# Reading a nanobody interface with a cold-shock domain protein

Target, a CSD domain-containing protein from Lactobacillales: MLQGTVKSFDALKGFGFIEVEDEPDVFVHFSGIEGSGHKELEAGQNVELVVVAGIRGPQAAHVRVIKNTDSEDVEDEL

Starting binder, a nanobody (VHH): QVQLVESGGGLVQPGGSLRLSCAASGFTFSDYLFTWVRQAPGKGPEWIAVISHKGYTSRTDSTKGRFTISRDNAKNTLYLQMTSLKPEDTALYYCAKDDLERFSGEFDYRGPGTQVTVSS

Folding the sequences together gives this model.
């Protein structure tokens, strides 16, 4: 698992780019984001990811939003 | 008609630089993502870099940051700036158009390519 920061995400087109320290930015399609429902990212979010090979080059998979404090995903529900 | 035409290839010495161009016509250039791919004889295609319609990029780690993709929407042209060229960079380089409306499968369209040969 790598850690990165969302550099951009186009919610209409369903893709974006994740910055990883000392690495090239990694393309992410919404299908690589874990979870159910509407899969989006926002610039500035911290994420975990793996990089997988694809016909369009490396892309992010198993992408999950993380926080330095573990509150972000929990506080959205209740 | 969609057209992508690459240029700027040629013979260059190791350590040299080249700037490849991909001139586009027949569609709204600014709406699409573009990719550079190279293919050496007897090898499969190798993805180099992509640039989004908003100018965000990703690139292969295999070239160690020596290649930079860019675009000029006013000129409908995609670029690949190559530096510190090595003999292993010898390949046919081509550009491809992608709108990601059909995410899986082949690119939407690609050009015929421009040859880069790195040799002394």
């Amino acid at each position: 698992m790598l850690q990165g920061t969302v550099k951009s995400f186009d919610a209409l087109k369903g893709f974006g780019f994740i910055e990883v320290e000392d690495e090239p930015d990694v393309f992410v399609h919404f299908s690589g984001i874990e979870g159910s429902g509407h899969k989006e990212l926002e610039a500035g979010q911290n994420v975990e990811l793996v990089v997988v090979a694809g016909i369009r080059g490396p892309q992010a998979a198993h992408v999950r939003v993380i926080k330095n404090t573990d509150s972000e995903d929990v506080e959205d529900e209740l | 008609q969609v057209q992508l035409v690459e240029s700027g290839g040629g013979l260059v010495q190791p350590g040299g630089s080249l700037r490849l161009s991909c001139a586009a016509s027949g569609f709204t250039f600014s709406d699409y993502l573009f990719t550079w791919v190279r293919q050496a004889p007897g090898k499969g295609p190798e993805w180099i870099a992509v640039i989004s319609h908003k100018g965000y990029t990703s690139r292969t780690d295999s070239t160690k940051g020596r290649f930079t993709i860019s675009r000029d929407n006013a000129k409908n042209t995609l670029y690949l700036q190559m530096t510190s060229l090595k003999p292993e960079d010898t390949a046919l380089y081509y550009c491809a158009k992608d709108d990601l409306e059909r995410f899986s499968g082949e690119f939407d369209y690609r050009g015929p390519g421009t040859q880069v040969t790195v040799s002394s």

The site has an aromatic patch, formed by target Phe15, Phe17 and Phe27, and a loop bearing target Arg56. Binder Leu33 in CDR1, Val50, Ser52, His53, Tyr56 and Ser58 in CDR2, and Leu100 and Phe103 in CDR3 cover the patch, while CDR3 and framework Trp47 hold the loop. Numbering is sequential along each chain and follows no antibody scheme.

All structures and outcomes here are computed, and none is measured. Each mutant is made from, and compared with, the best design so far, called the reference.

## 1. D98Y/F103A

Q: Is D98Y/F103A predicted to harm or help the complex?

A: It harms it greatly and is dropped. Binder Asp98 loses the charge that pairs with target Arg56, and Phe103 loses the ring lying against target Phe27, His29, Arg56 and Gln59. Either loss could matter, but the mutant cannot be placed reliably.

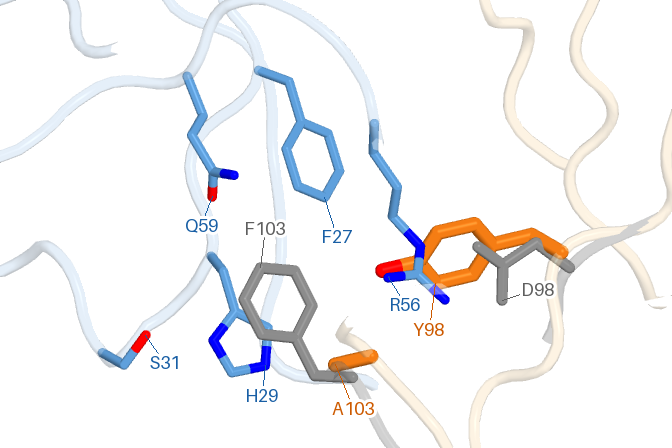
F103A and D98Y overlaid on the reference pose, with old side chains gray, new ones orange, and target Phe27, His29, Arg56 and Gln59 blue. Here and below, any dashes link polar atoms that lie close in one sampled model; the description keeps to bonds found in a majority of the models.

## 2. T57V/R59M/G105L/F107Y

Q: Does T57V/R59M/G105L/F107Y push predicted affinity up or down?

A: Down, so the reference stays. Binder Thr57 is peripheral, Arg59 rests on target Pro24, and binder Gly105 and Phe107 engage target Arg56. Added bulk may disturb that CDR3 grip, though the new geometry is uncertain.

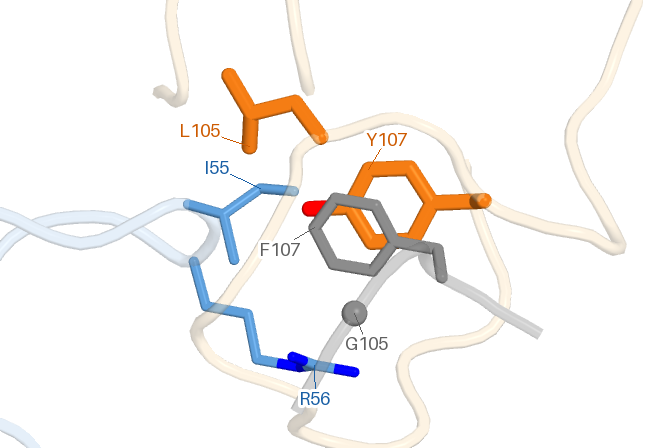
G105L and F107Y overlaid on the reference pose beside target Ile55 and Arg56.

## 3. R59F/D98T/R102S/F103W

Q: If we make R59F/D98T/R102S/F103W, do we lose predicted affinity?

A: Yes, steeply, and the reference stands. No dependable pose emerges. Threonine cannot reproduce binder Asp98's salt bridge to target Arg56, and tryptophan may be too large for Phe103's place by target Phe27. Removing two binder arginines could also contribute.

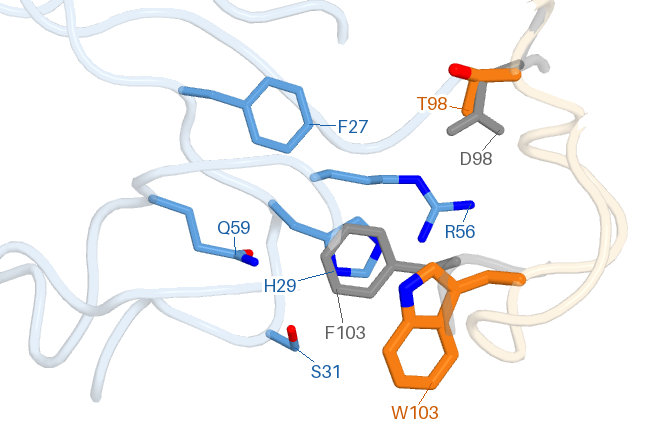
F103W and D98T overlaid on the reference pose near target Phe27, His29 and Arg56.

## 4. S52R/R59H

Q: My budget covers only mutants predicted to improve binding. Does S52R/R59H qualify?

A: It doesn't; predicted binding falls sharply. Binder Ser52 sits against target Phe17, where a long arginine may not fit, and R59H alters the side chain touching target Pro24. The new contacts are unresolved.

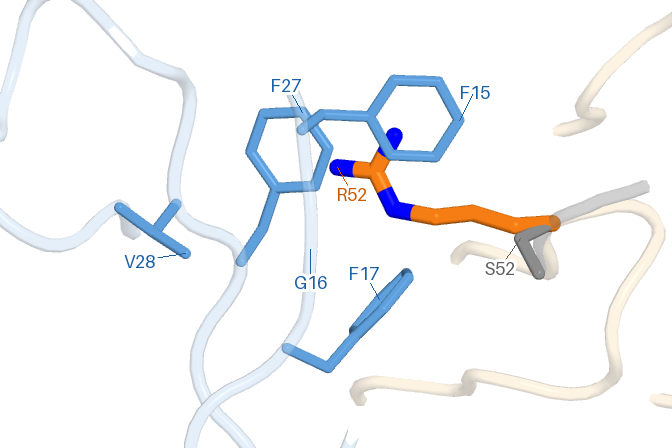
S52R overlaid on the reference pose among target Phe15, Phe17 and Phe27.

## 5. K54N/E106V

Q: Is K54N/E106V harmful or helpful to the modelled complex?

A: Harmful, and it is not kept. Binder Lys54 only grazes target Asp10, and binder Glu106 hydrogen-bonds to target Arg56 through its backbone, which valine also has. With no trustworthy mutant pose, the contacts leave the loss unexplained.

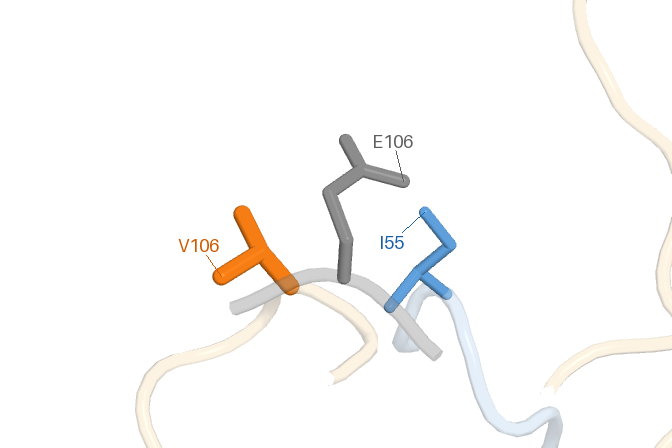
E106V beside target Ile55.

## 6. T57F/E106I

Q: Which way does T57F/E106I move computed affinity?

A: Down, leaving the reference unchanged. Binder Thr57 hardly reaches target Phe17 and Asp25. A branched hydrophobe again replaces binder Glu106, perhaps distorting the backbone that meets target Arg56, but the pose is uncertain and neither substitution is tested alone.

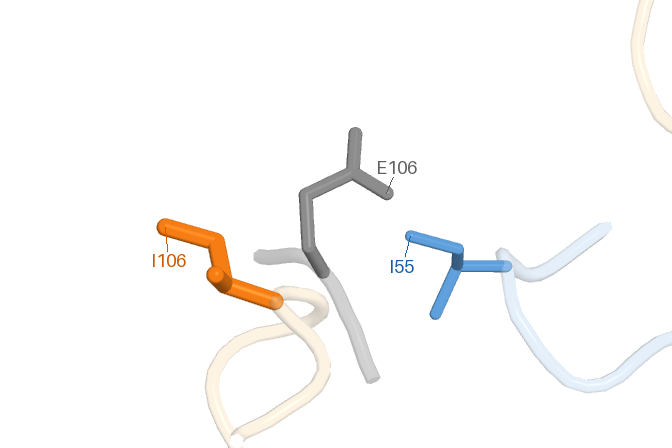
E106I beside target Ile55.

## 7. L33Y/L100G

Q: Does making L33Y/L100G cost predicted affinity?

A: Yes, a great deal, so it is discarded. Both binder leucines touch target Phe15, and Leu100 also meets target Phe27. Tyrosine may crowd the patch while glycine uncovers part of it; no reliable pose separates these possibilities.

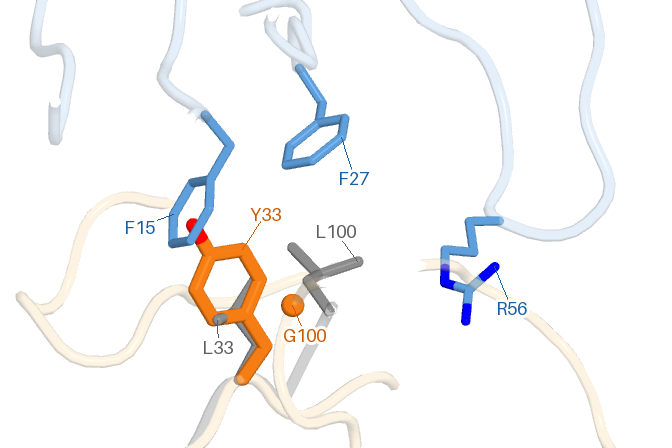
L33Y and L100G overlaid on the reference pose with target Phe15, Phe27 and Arg56.

## 8. D98E/G105D

Q: If only predicted gains count, does D98E/G105D qualify?

A: It doesn't; computed binding is about flat, and the reference stays. Binder Glu98 keeps the salt bridge to target Arg56, suggesting that a longer acid is tolerated. Binder positions 103 and 105 lose their backbone hydrogen bonds to that arginine, while Ser104 gains one. Binder Leu100 adds a backbone bond to target His29, and Phe107 reaches target Ile55.

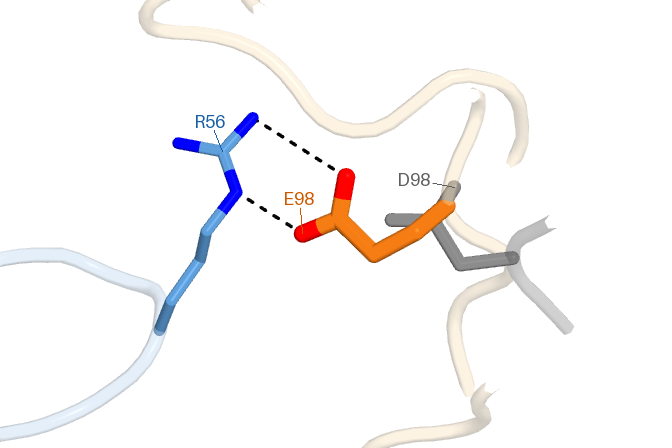
D98E beside target Arg56.

## 9. S52Y/S58Y

Q: Should we expect S52Y/S58Y to harm or help the complex?

A: The prediction is severe harm, and it is dropped. Both binder serines lie against target Phe17, and Ser58 hydrogen-bonds to the backbone of target Asp25. Two large rings probably overfill this space, although their placement is unresolved.

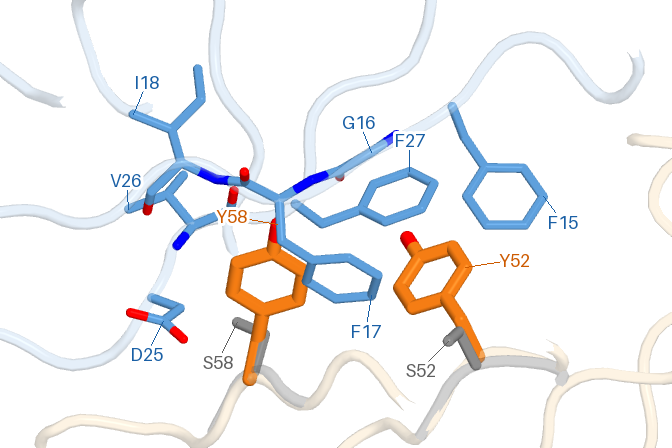
S58Y and S52Y overlaid on the reference pose near target Phe15, Phe17, Asp25 and Phe27.

## 10. S52T/F103L

Q: Would you expect S52T/F103L to raise or lower affinity?

A: Predicted affinity goes down, so the reference holds. Threonine adds a methyl group beside target Phe17, and leucine removes a flat ring from beside target Phe27 and His29. Even these conservative substitutions may spoil the fit, though no firm pose shows how.

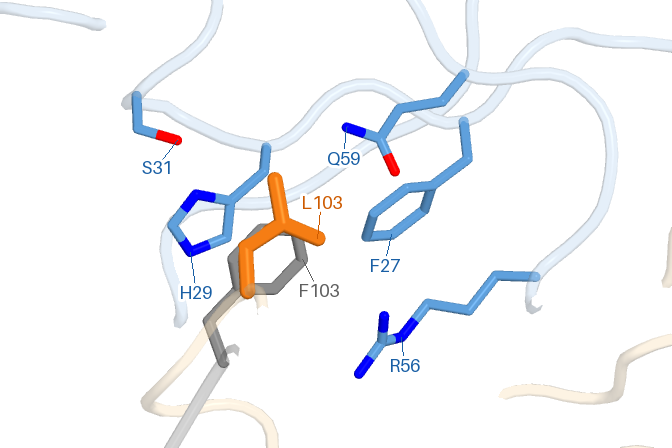
F103L with target Phe27, His29, Arg56 and Gln59.

## 11. S58T/F107S

Q: If we make S58T/F107S, is modelled affinity lost?

A: Yes, it falls heavily, and neither substitution is kept. An extra methyl could hinder binder Ser58's hydrogen bond to target Asp25, while F107S removes a ring from target Arg56. Both explanations rest on the reference, since the mutant has no settled pose.

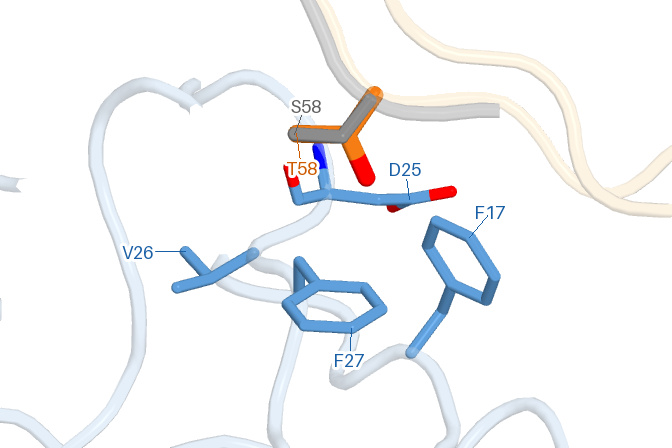
S58T overlaid on the reference pose near target Phe17 and Asp25.

## 12. S52Y/D98S

Q: Does S52Y/D98S earn a place among mutants predicted to bind better?

A: It doesn't; predicted binding goes down. Tyrosine brings bulk toward target Phe17, and serine lacks the charge that paired with target Arg56. The pose is uncertain, but both concerns echo earlier mutants.

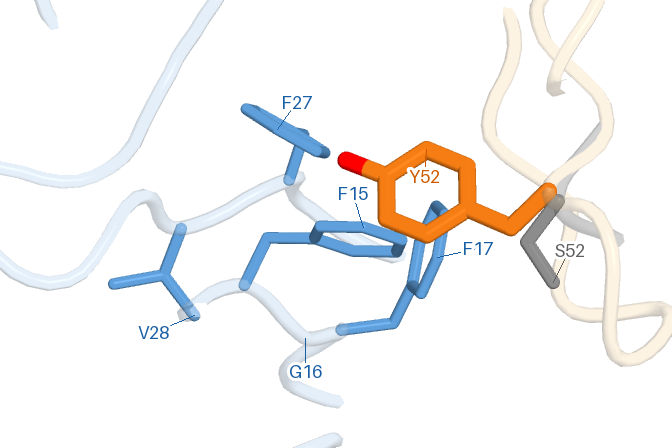
S52Y overlaid on the reference pose among target Phe15, Phe17 and Phe27.

## 13. S58G/L100W

Q: Is S58G/L100W harmful or helpful in the prediction?

A: Harmful, so the starting design remains the reference. Glycine removes the hydroxyl that bonds to target Asp25, and tryptophan may be too bulky against target Phe15 and Phe27. The new contacts cannot be assigned with confidence.

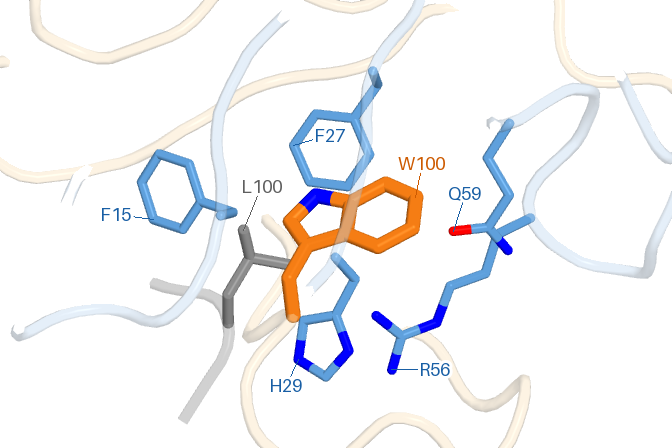
L100W with target Phe15, Phe27 and His29.

## 14. S52D/K54R/R102Y/S104D

Q: Does S52D/K54R/R102Y/S104D push predicted affinity up or down?

A: Up, and all four substitutions enter the reference. Binder Arg54 forms a salt bridge with target Asp10, which lysine only brushed. Binder Asp52 keeps contact with target Phe17 and adds Phe15. Binder Tyr102 gains a backbone hydrogen bond to target Arg56, while Asp104, like the serine before it, scarcely touches that arginine.

Elsewhere, binder Leu33, Ser58 and Leu100 gain contacts with target Phe27, Asp25 and His29, respectively. The new charge pair is a plausible contributor, but no single substitution can be credited.

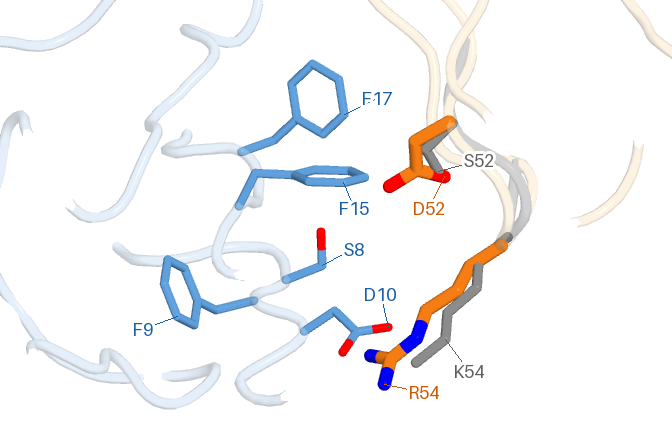
S52D and K54R with target Asp10, Phe15 and Phe17.

## 15. L33Y/Y56H/L100P/F107R

Q: Do we lose computed affinity with L33Y/Y56H/L100P/F107R?

A: Yes, by a wide margin, and it is dropped. Binder Leu33, Tyr56 and Leu100 together cover the aromatic patch. Proline may bend the backbone that bonds to target His29, and F107R puts positive charge near target Arg56. No reliable pose tests these ideas.

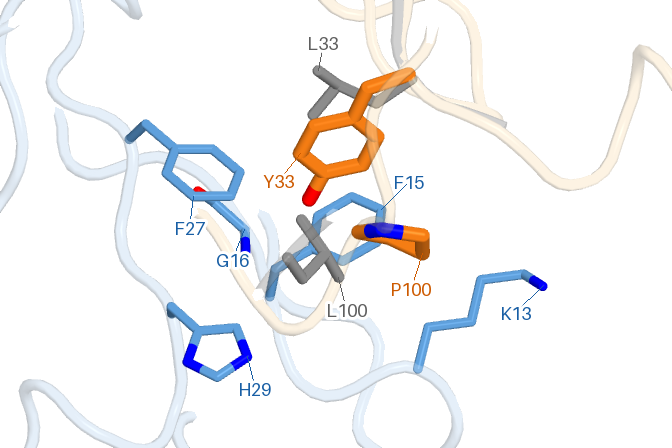
L100P and L33Y overlaid on the reference pose near target Phe15, Phe27 and His29.

## 16. S58I/F107E

Q: On a budget reserved for predicted improvements, does S58I/F107E qualify?

A: It doesn't; modelled binding is far weaker. Isoleucine cannot make binder Ser58's hydrogen bond to target Asp25, and glutamate replaces the ring against target Ile55 and Arg56. The pose is unresolved, but the same two positions also fare very badly in mutant 11.

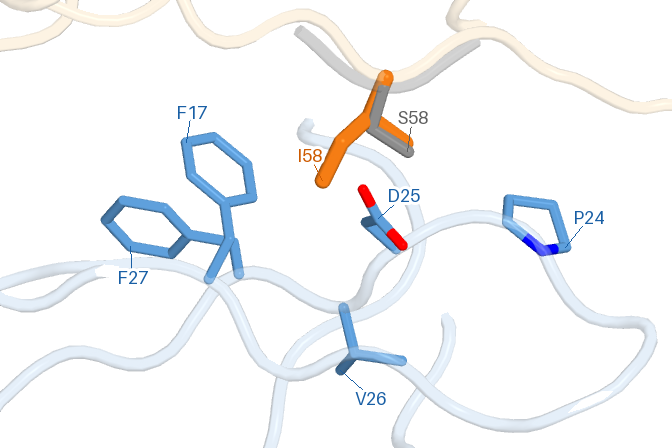
S58I overlaid on the reference pose near target Phe17 and Asp25.

## 17. T57S/G105D

Q: Is T57S/G105D predicted to be harmful or helpful?

A: Helpful, and both substitutions join the reference. Binder Ser57, like threonine, only skims target Asp25. Binder Asp105 grazes target Ile55 and gives up glycine's backbone bond to target Arg56, while binder Asp104 gains one. This exchange does not clearly explain the gain. Extra negative charge near the arginine may help, though G105D is neutral when paired with D98E.

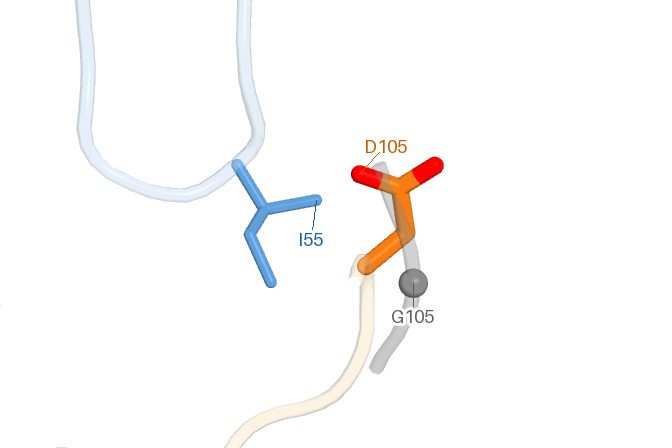
G105D beside target Ile55.

## 18. R54S/L100G/Y102N/D104S

Q: In which direction does R54S/L100G/Y102N/D104S shift predicted affinity?

A: Down, so the reference stays. Binder Ser54 loses the salt bridge to target Asp10, and Gly100 retains little of leucine's contact with target Phe15 and Phe27. Binder Asn102 makes only glancing contacts, and Ser104 keeps the backbone bond to target Arg56. Binder Trp47 loses its hydrogen bond to that arginine, and Phe103 leaves target Phe27 and His29 for Ala61. The losses apparently outweigh the new contacts.

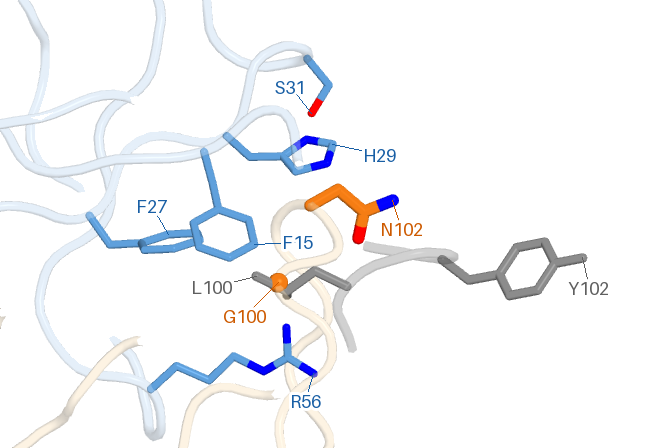
L100G and Y102N with target Phe15, Phe27, His29 and Ser31.

## 19. L100G/E101G

Q: If we make L100G/E101G, do we lose predicted affinity?

A: No, we gain it, and this becomes the reference. Binder Gly100 gives up close contact with target Phe15, Phe27 and Arg56, but Gly101 forms a backbone hydrogen bond to that arginine, where glutamate had no steady contact. Binder Tyr102 settles on target His29 and Ser31 as Phe103 leaves target Phe27 and His29, and binder Asp104 loses its backbone bond.

Adjacent glycines may let CDR3 rearrange. L100G also appears in two losing mutants, both lacking Gly101 and Tyr102, so its effect probably depends on context.

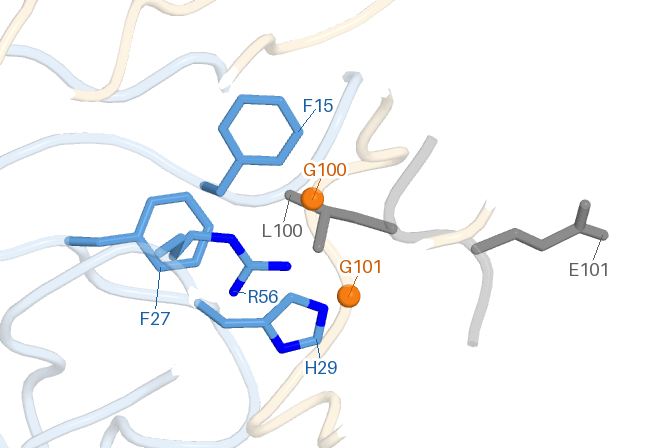
L100G and E101G with target Phe15, Phe27, His29 and Arg56.

## What this target wants from a binder

The best design overall is mutant 19: QVQLVESGGGLVQPGGSLRLSCAASGFTFSDYLFTWVRQAPGKGPEWIAVIDHRGYSSRTDSTKGRFTISRDNAKNTLYLQMTSLKPEDTALYYCAKDDGGYFDDEFDYRGPGTQVTVSS

It carries S52D/K54R/T57S/L100G/E101G/R102Y/S104D/G105D and is predicted to be far better than the start, with moderate confidence in its interface.

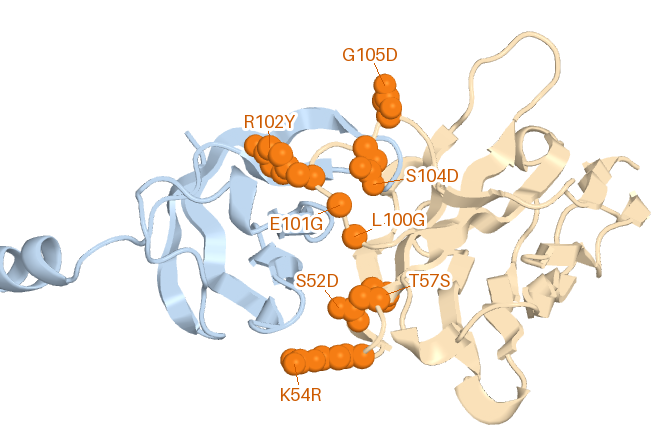
The final complex, with the target pale blue, the binder pale orange and side chains that differ from the start as orange spheres.

On the aromatic patch, the predictions favor a close fit: binder Leu33 against target Phe15 and Phe27, and binder Val50, Tyr56, a compact Asp52 and Ser58 around target Phe17. Ser58 also bonds to the backbone of target Asp25, and every mutant replacing it fares worse. Binder His53 and a positive Arg54 suit target Asp10.

Around target Arg56, they favor acids at binder positions 98 and 104, a backbone hydrogen bond from Gly101, and the ring of Trp47. Three CDR3 aromatics complete the interface: binder Tyr102 on target His29, Ser31 and Gly32, binder Phe103 on target Val52, Gln59 and Ala61, and binder Phe107 on target Ile55.

The predictions argue against bulk at binder positions 52 and 58, tyrosine at 33, losing the acid at 98, branched hydrophobes at 106, and replacing Phe103 or Phe107. Because every mutant combines substitutions, each of these preferences is an inference.